# A nanobody against an archaeal DUF86 domain-containing protein

Target, a DUF86 domain-containing protein from Archaea: MRINDKIEEVENYLSELLDILPNNFDEYKEIKTKAACERYFEKIIGAVIDLAFLIIKEKGMKIPEEDKEAFEILLAERIISEQLSERLKEAKGMRNLIAHQYGNIDDEIVFNSIKEELEKDVNGFIKNIKIFMKLK

Starting nanobody, numbered sequentially along the chain: QVQLQESGGGLVQAGGSLRLSCAASGNTDSIFRMGWYRQAPGKEREFVAAITWSGFPKYADSVKGRFTISRDNAKNTVYLQMNSLKPEDTAVYYCASSSRRYWGQGTQVTVSS

Folding the sequences together gives this model.
């Protein structure tokens, strides 16, 4: 099932990120560590967006023209909470900043978002998807 | 605040089996992945196995095919079925969260010749 494969992809990327993520910002600032963490963060958010589109397509919802609309559609369908929708949109915005305006990113904000928020937000998204889709 | 408690360790002959359990309590809703690490005397702690909320396992090469990790999300418990045990599997086995932020106290596994 394509949705289960995408869930596995998200969880594998998150697992790899958590394996390399250091405990403190001083270790995170090392150029190779930061680059690896940012790359996995981008992969995770991309896969989460892909998963959102797969759900929308599978259930015959209106396919959005923009990625940010995907989370709003899931919110409107009551698949995710407003709070989770807002946090995922913020994570997408951060991913876009990393990908396109590299020198303007506050590295400590990125580190803290990954360390303190990403695991629970992504895990919460997957749990909601599995409940909605009636997956094991 | 998450508490992890291991159980199921003990003494077993080579070729035998043991099943370890790790029960999580407290604020467990945020735990994405739980896993097992082990530390033999005089050695560094090493990864053994981990499993995600969705049930996707990973194993160290040294235990593939012999150990099986599983989880019961309703009980917030992770299991490590250890088959075909070898003396080199002798270690203290620790349960840990995916971020390695929370650790259990450890349970001794001793495999005799």
């Amino acid at each position: 099932m394509r949705i289960n494969d995408k869930i596995e992809e998200v969880e594998n990327y998150l697992s790899e990120l958590l394996d390399i993520l250091p405990n403190n910002f001083d270790e995170y600032k090392e150029i190779k560590t930061k680059a690896a963490c940012e790359r996995y963060f981008e992969k995770i958010i991309g896969a989460v967006i892909d998963l959102a589109f797969l759900i929308i397509k599978e259930k015959g919802m209106k396919i959005p023209e923009e990625d940010k609309e995907a989370f709003e559609i899931l919110l409107a369908e009551r698949i995710i909470s407003e709070q989770l929708s807002e946090r995922l949109k913020e994570a997408k915005g951060m991913r876009n900043l990393i990908a396109h305006q590299y020198g303007n990113i506050d590295d400590e904000i990125v580190f803290n978002s990954i360390k303190e928020e990403l695991e629970k937000d992504v895990n919460g998204f997957i749990k909601n998807i599995k409940i909605f889709m009636k997956l094991k | 605040q998450v508490q992890l408690q291991e159980s199921g360790g003990g003494l077993v002959q080579a070729g035998g089996s043991l099943r370890l359990s790790c029960a999580a309590s407290g604020n467990t809703d945020s735990i994405f992945r739980m896993g097992w690490y082990r530390q033999a005397p005089g050695k560094e702690r090493e990864f053994v196995a981990a499993i995600t909320w969705s049930g996707f396992p990973k194993y160290a090469d040294s235990v593939k095919g012999r150990f099986t990790i599983s989880r019961d999300n309703a009980k917030n418990t992770v299991y490590l079925q250890m088959n075909s045990l070898k003396p080199e599997d002798t270690a203290v086995y620790y349960c840990a969260s995916s971020s390695r932020r929370y650790w259990g106290q450890g349970t001794q596994v001793t495999v005799s010749s």

Every structure and outcome here reflects a computational prediction of the interface, and none comes from an experiment.

## CDR1 at target Ser15 and Asp19

Round 1 changes binder arginine 33 to glutamate, and predicted affinity rises. Arg33, in CDR1, rests against target Ser15 and forms a salt bridge with target Asp19. Glu33 instead hydrogen-bonds to Ser15 and puts its negative charge near that of Asp19, which would normally be a liability. Binder Lys58 also gains a hydrogen bond to Ser15, so the new polar contacts may outweigh the lost bridge. This design becomes the template, the best so far and the basis for further replacements.

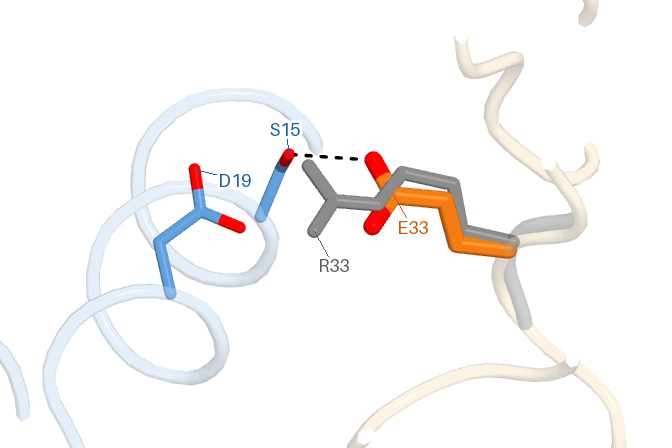
Arginine 33 to glutamate near target Ser15 and Asp19, with the old side chain in gray, the new one in orange and target residues in blue. Throughout, dashed lines are the polar contacts of just the one model drawn; the text counts only contacts that most of the models share.

## CDR1 and CDR2 around target Glu11

In round 2, binder phenylalanine 32 to tryptophan and phenylalanine 56 to methionine together make predicted affinity fall sharply. Phe32 lies against target Glu11, Leu14, Ser15, Leu18, Glu119 and Asn123, while Phe56 in CDR2 covers target Ile7, Glu8 and Glu11. The variant has no reliable modelled pose. Tryptophan adds bulk and methionine gives up a flat ring, but either could be responsible.

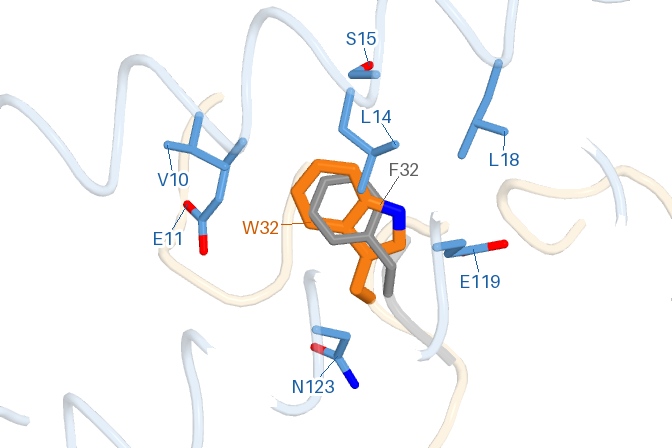
Phenylalanine 32 to tryptophan, with target Glu11, Leu14, Ser15, Leu18, Glu119 and Asn123.

Round 3, binder serine 54 to arginine, is predicted to diminish binding greatly. Ser54 in CDR2 hydrogen-bonds to target Glu11 and Lys130, and its backbone makes a further bond to Glu11. With arginine, the nanobody cannot be placed with confidence. A long, positive side chain probably fits poorly where a small hydroxyl links an acid and a lysine.

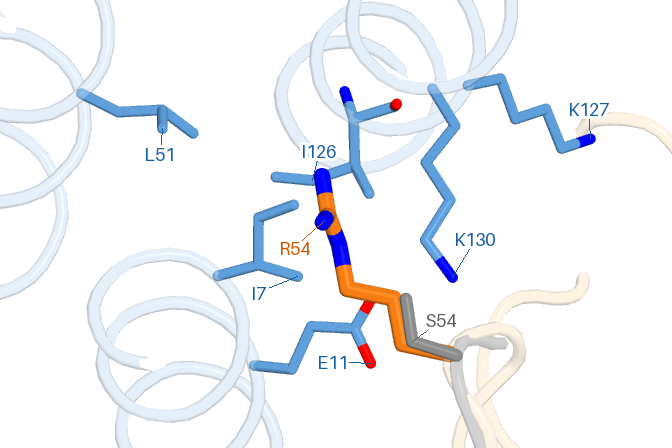
Serine 54 to arginine, laid onto the earlier design's pose, near target Ile7, Glu11, Ile126 and Lys130.

Binder phenylalanine 32 to leucine, in round 4, is far inferior by the score. The broad contact of the ring, from target Leu14 and Leu18 across to Asn123, gives way to an uncertain pose. Leucine is still hydrophobic but offers less surface, perhaps too little with the rest of this template unchanged.

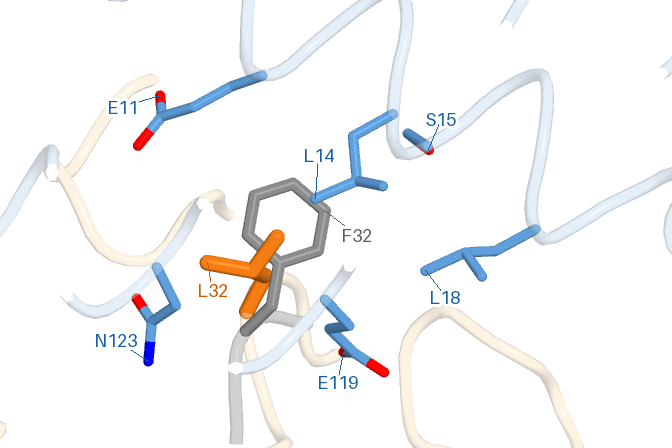
Phenylalanine 32 to leucine among target Glu11, Leu14, Ser15, Leu18, Glu119 and Asn123.

Round 5 combines binder phenylalanine 32 to valine with serine 54 to methionine, and predicted affinity falls steeply. No dependable pose emerges. Valine has less reach toward target Leu14 and Leu18, and methionine lacks the hydroxyl that bonds to target Glu11 and Lys130. Their separate effects are unknown, and the round 1 design remains the template.

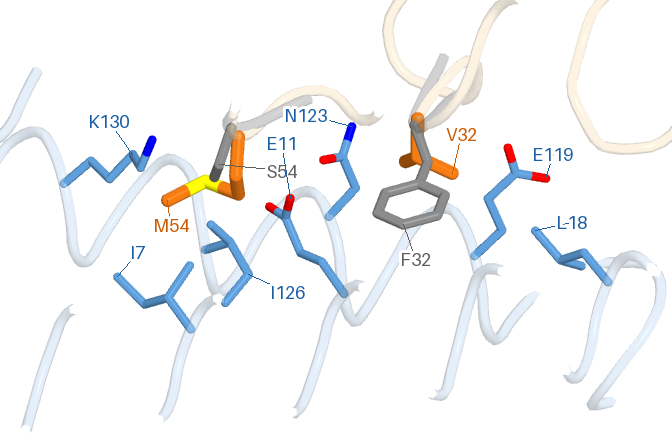
Phenylalanine 32 to valine and serine 54 to methionine, laid onto the earlier design's pose, with target Glu11, Leu18, Asn123 and Lys130.

## CDR3 beside target Leu18

Round 6 takes binder serine 99 to glycine, which is predicted to boost binding. Ser99 only grazes target Leu18, Asn23 and Glu119, and Gly99 keeps just a light touch on Leu18. These contacts do not explain the gain, though glycine's small size and backbone freedom may help CDR3 settle. The template now carries Glu33 and Gly99.

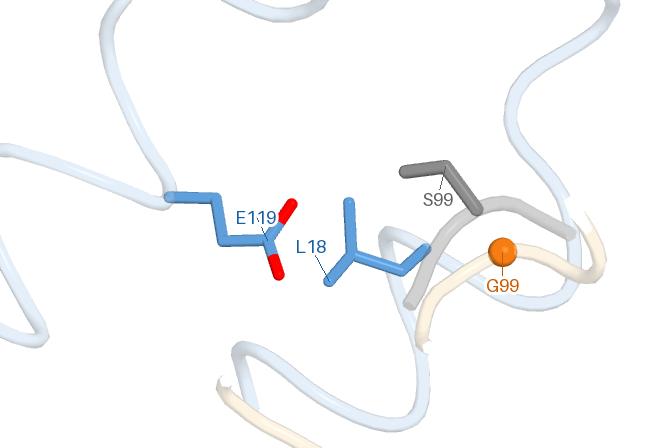
Serine 99 to glycine beside target Leu18 and Glu119.

## CDR2 and the neighbouring loops

With binder phenylalanine 56 to leucine in round 7, predicted affinity falls a long way. Where the ring spans target Ile7, Glu8 and Glu11, leucine packs against Asn12 instead. Binder Ser54 also loses its hydrogen bond to target Lys130, and binder Arg101 loses a salt bridge that it makes with target Glu119 in the template. The ring therefore seems to help position more than its own loop.

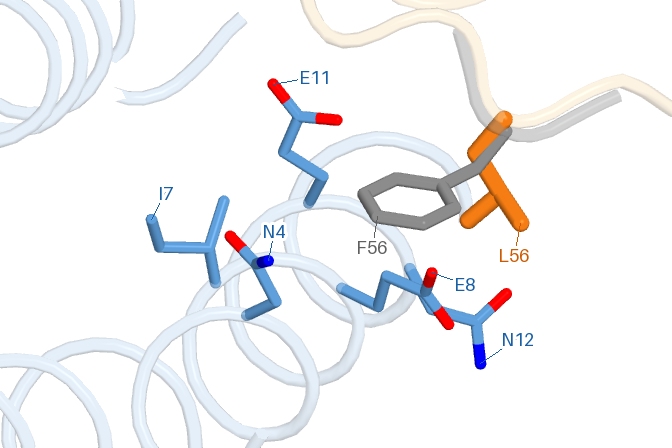
Phenylalanine 56 to leucine, with target Ile7, Glu8, Glu11 and Asn12.

Round 8 pairs binder aspartate 29 to glutamate with serine 54 to alanine, and the result is inferior by the score. Residue 29 in CDR1 keeps its backbone hydrogen bond to target Lys127. Ala54 keeps the backbone bond to target Glu11 but cannot make serine's side-chain bonds to Glu11 and Lys130. Binder Trp53 gains contact with target Ile126, while the bridge from binder Arg101 to target Glu119 disappears. The missing hydroxyl is a plausible cause, although neither replacement is tested alone.

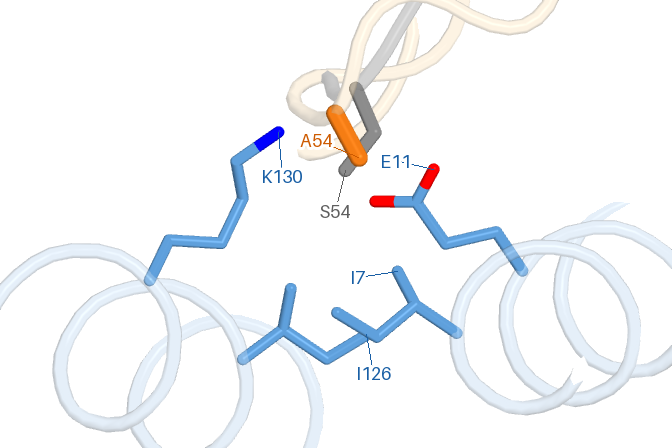
Serine 54 to alanine near target Ile7, Glu11, Ile126 and Lys130.

In round 9, binder phenylalanine 56 to isoleucine is predicted to diminish binding severely. Ile56 retains the packing on target Glu8 but loses Ile7 and Glu11, and a new backbone hydrogen bond from binder Ile31 to target Asn123 does not compensate. As with leucine, a branched hydrophobic side chain appears unable to cover the helix surface as a flat ring does.

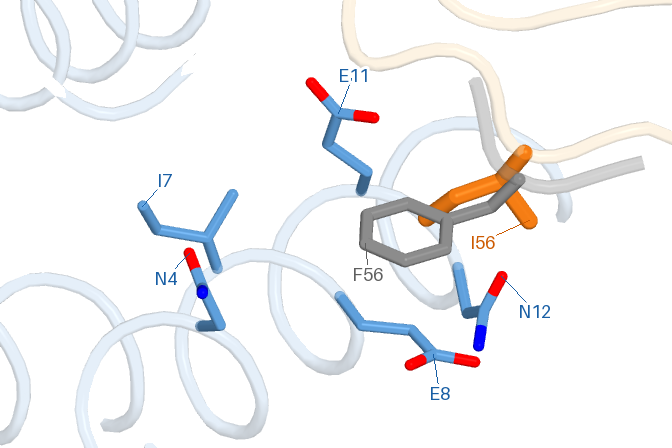
Phenylalanine 56 to isoleucine, with target Ile7, Glu8, Glu11 and Asn12.

## The flank from target Ser15 to Asp19

Round 10 makes two replacements, binder lysine 58 to arginine and glycine 99 to leucine, and predicted affinity falls heavily. In the template, Lys58 in CDR2 hydrogen-bonds to target Ser15 and forms a salt bridge with Asp19, while Gly99 just brushes target Leu18. The variant yields no trustworthy pose. Arginine preserves the charge but changes its shape, and leucine adds bulk to CDR3, so either might upset the fit.

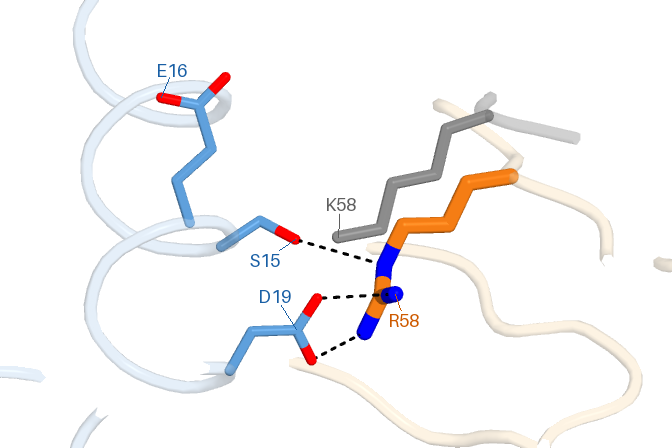
Lysine 58 to arginine near target Ser15, Glu16 and Asp19.

Binder glycine 99 to threonine, in round 11, is inferior by the score. Thr99 adds only a faint contact with target Glu119 to the one with Leu18. Meanwhile binder Arg101 loses its salt bridge to Glu119 and sits near the like charge of target Lys115. Since glycine also outranks serine, a side chain here may shift CDR3 while contributing little itself.

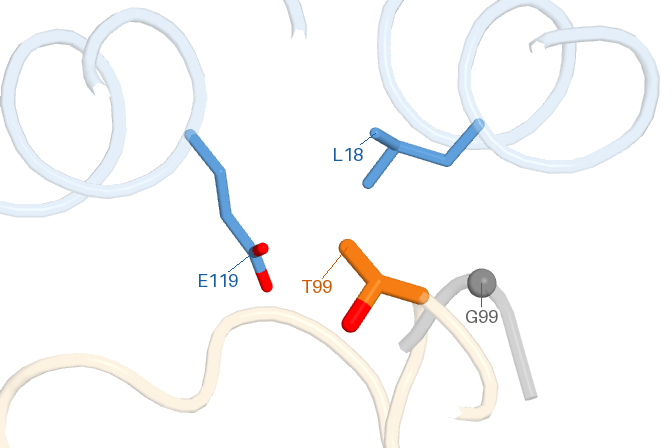
Glycine 99 to threonine beside target Leu18 and Glu119.

## Aromatic and polar contacts in CDR1 and CDR2

Round 12 tries binder phenylalanine 56 to lysine, and predicted affinity falls dramatically. The packing on target Ile7, Glu8 and Glu11 is replaced by no convincing pose. Two nearby glutamates might seem to invite a positive charge, but the results suggest that this patch favors a ring lying over Ile7 and the carbon portions of the acidic side chains.

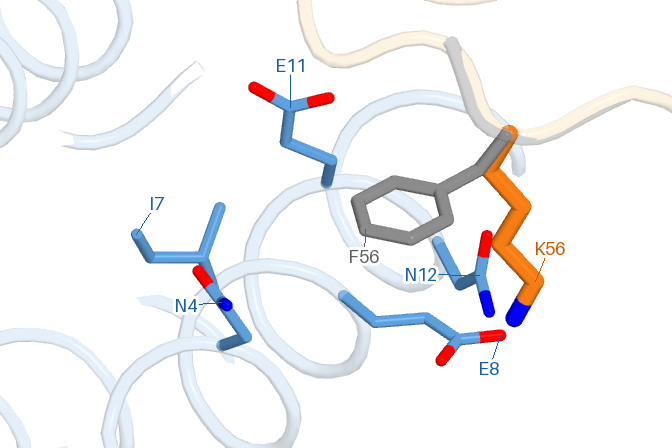
Phenylalanine 56 to lysine, laid onto the earlier design's pose, near target Ile7, Glu8 and Glu11.

For binder tryptophan 53 to tyrosine, round 13, predicted affinity is essentially unchanged. Both residues lie against target Lys127, whose long carbon chain can apparently support either ring. The template keeps Trp53.

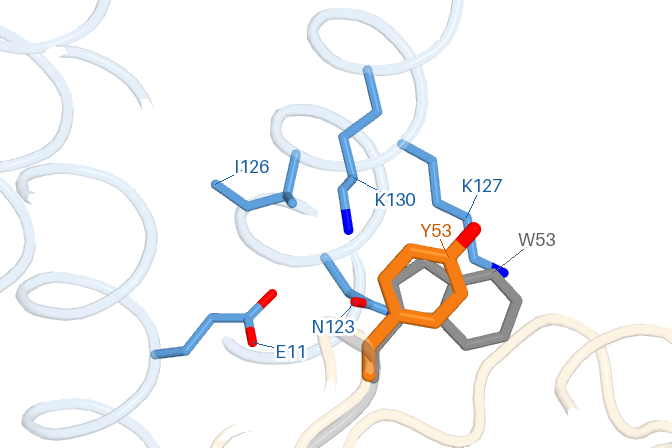
Tryptophan 53 to tyrosine, with target Asn123, Ile126, Lys127 and Lys130.

In round 14, binder phenylalanine 32 to tyrosine proves far inferior by the score. Phe32 packs around target Leu14 and Leu18 and bonds to target Glu119 through its backbone, whereas the tyrosine variant has no reliable placement. The only addition is a hydroxyl, which may lack room or a partner in this partly hydrophobic site.

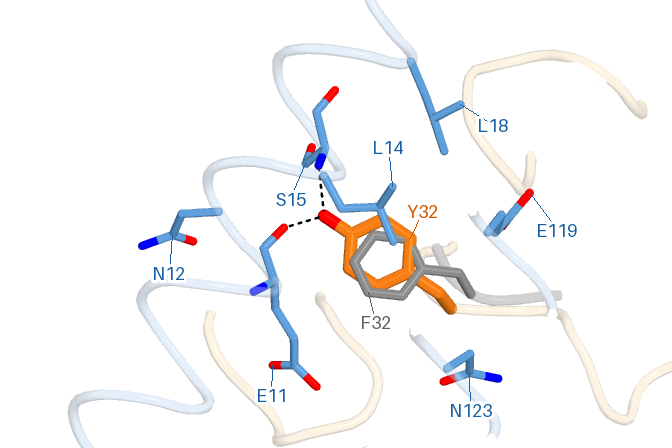
Phenylalanine 32 to tyrosine among target Glu11, Leu14, Ser15, Leu18, Glu119 and Asn123.

Round 15, binder serine 54 to glycine, is predicted to diminish binding by a wide margin. The pose becomes uncertain, so even the backbone bond to target Glu11 cannot be confirmed. Glycine removes the hydroxyl that reaches Glu11 and target Lys130, and it may also loosen the loop. Smallness alone does not appear to be enough here.

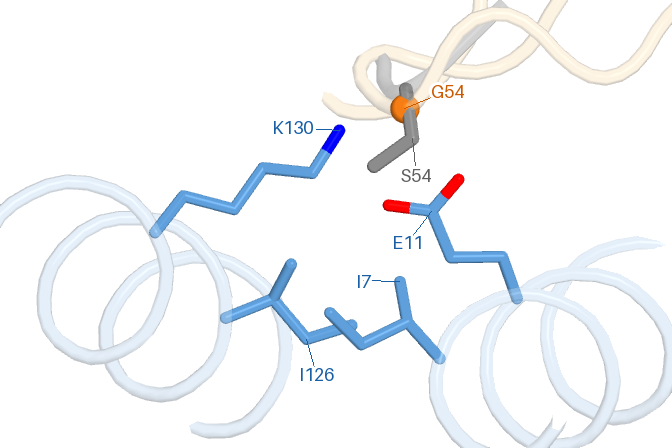
Serine 54 to glycine near target Ile7, Glu11, Ile126 and Lys130.

## CDR1 along target Glu119 to Gly124

Round 16 joins binder serine 30 to tyrosine with phenylalanine 32 to leucine, and predicted affinity rises. Ser30 hardly reaches target Glu119, whereas Tyr30 packs against target Lys120 and Gly124, where the absence of a side chain leaves room for a ring. Leu32 keeps the contacts with target Glu11, Leu14, Ser15 and Glu119, including the backbone hydrogen bond to Glu119, but gives up Leu18 and Asn123. Binder Arg101 moves its salt bridge from target Glu119 to Glu116 and comes close to the positive Lys115.

The same leucine is far inferior in round 4, where the binder has serine at both 30 and 99. The added packing of Tyr30 may make up for the smaller residue 32, but Gly99 could also contribute, and Tyr30 is never tested alone. Both replacements enter the template.

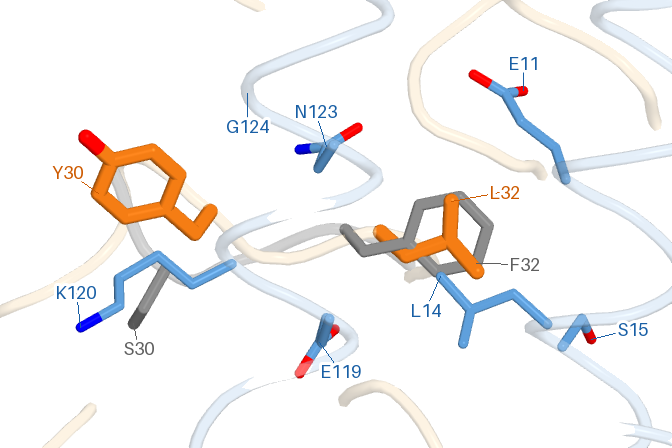
Serine 30 to tyrosine and phenylalanine 32 to leucine, with target Glu11, Leu14, Ser15, Glu119, Lys120 and Gly124.

## The whole interface

The round 16 design is the best overall. It carries Tyr30, Leu32, Glu33 and Gly99, has a confidently modelled interface, and is far superior to the starting nanobody by the score.

Final nanobody: QVQLQESGGGLVQAGGSLRLSCAASGNTDYILEMGWYRQAPGKEREFVAAITWSGFPKYADSVKGRFTISRDNAKNTVYLQMNSLKPEDTAVYYCASSGRRYWGQGTQVTVSS

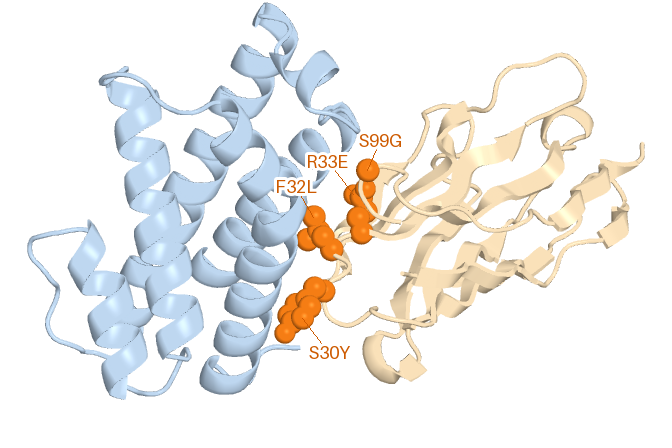
The final complex, with the target in pale blue, the binder in pale orange and the side chains that differ from the start as orange spheres.

## What the target asks of a binder

The predictions favor a binder that spans two helical stretches of the target, Ile7 to Asp19 and Lys115 to Lys130. In CDR2, they favor phenylalanine at 56 over target Ile7, Glu8 and Glu11, and serine at 54 to link target Glu11 and Lys130. Binder Thr52 adds another hydrogen bond to Glu11, and either tryptophan or tyrosine serves at 53 against target Lys127.

In CDR1, they favor a hydrophobic residue at 32 against target Leu14: phenylalanine, or leucine in the setting of binder Tyr30 and Gly99. Glutamate is preferred to arginine at 33, where it bonds to target Ser15. In the final model, binder Lys58 and Arg100 both pair with target Asp19, which may offset the nearby charge of Glu33. In CDR3, glycine is preferred at 99, next to a hydrogen bond from binder Ser98 to target Glu119.

The predictions argue against leucine, isoleucine or lysine at 56, arginine or glycine at 54, tyrosine at 32 and threonine at 99. They also disfavor leucine at 32 without supporting changes, so a replacement there is best judged together with the rest of the binder.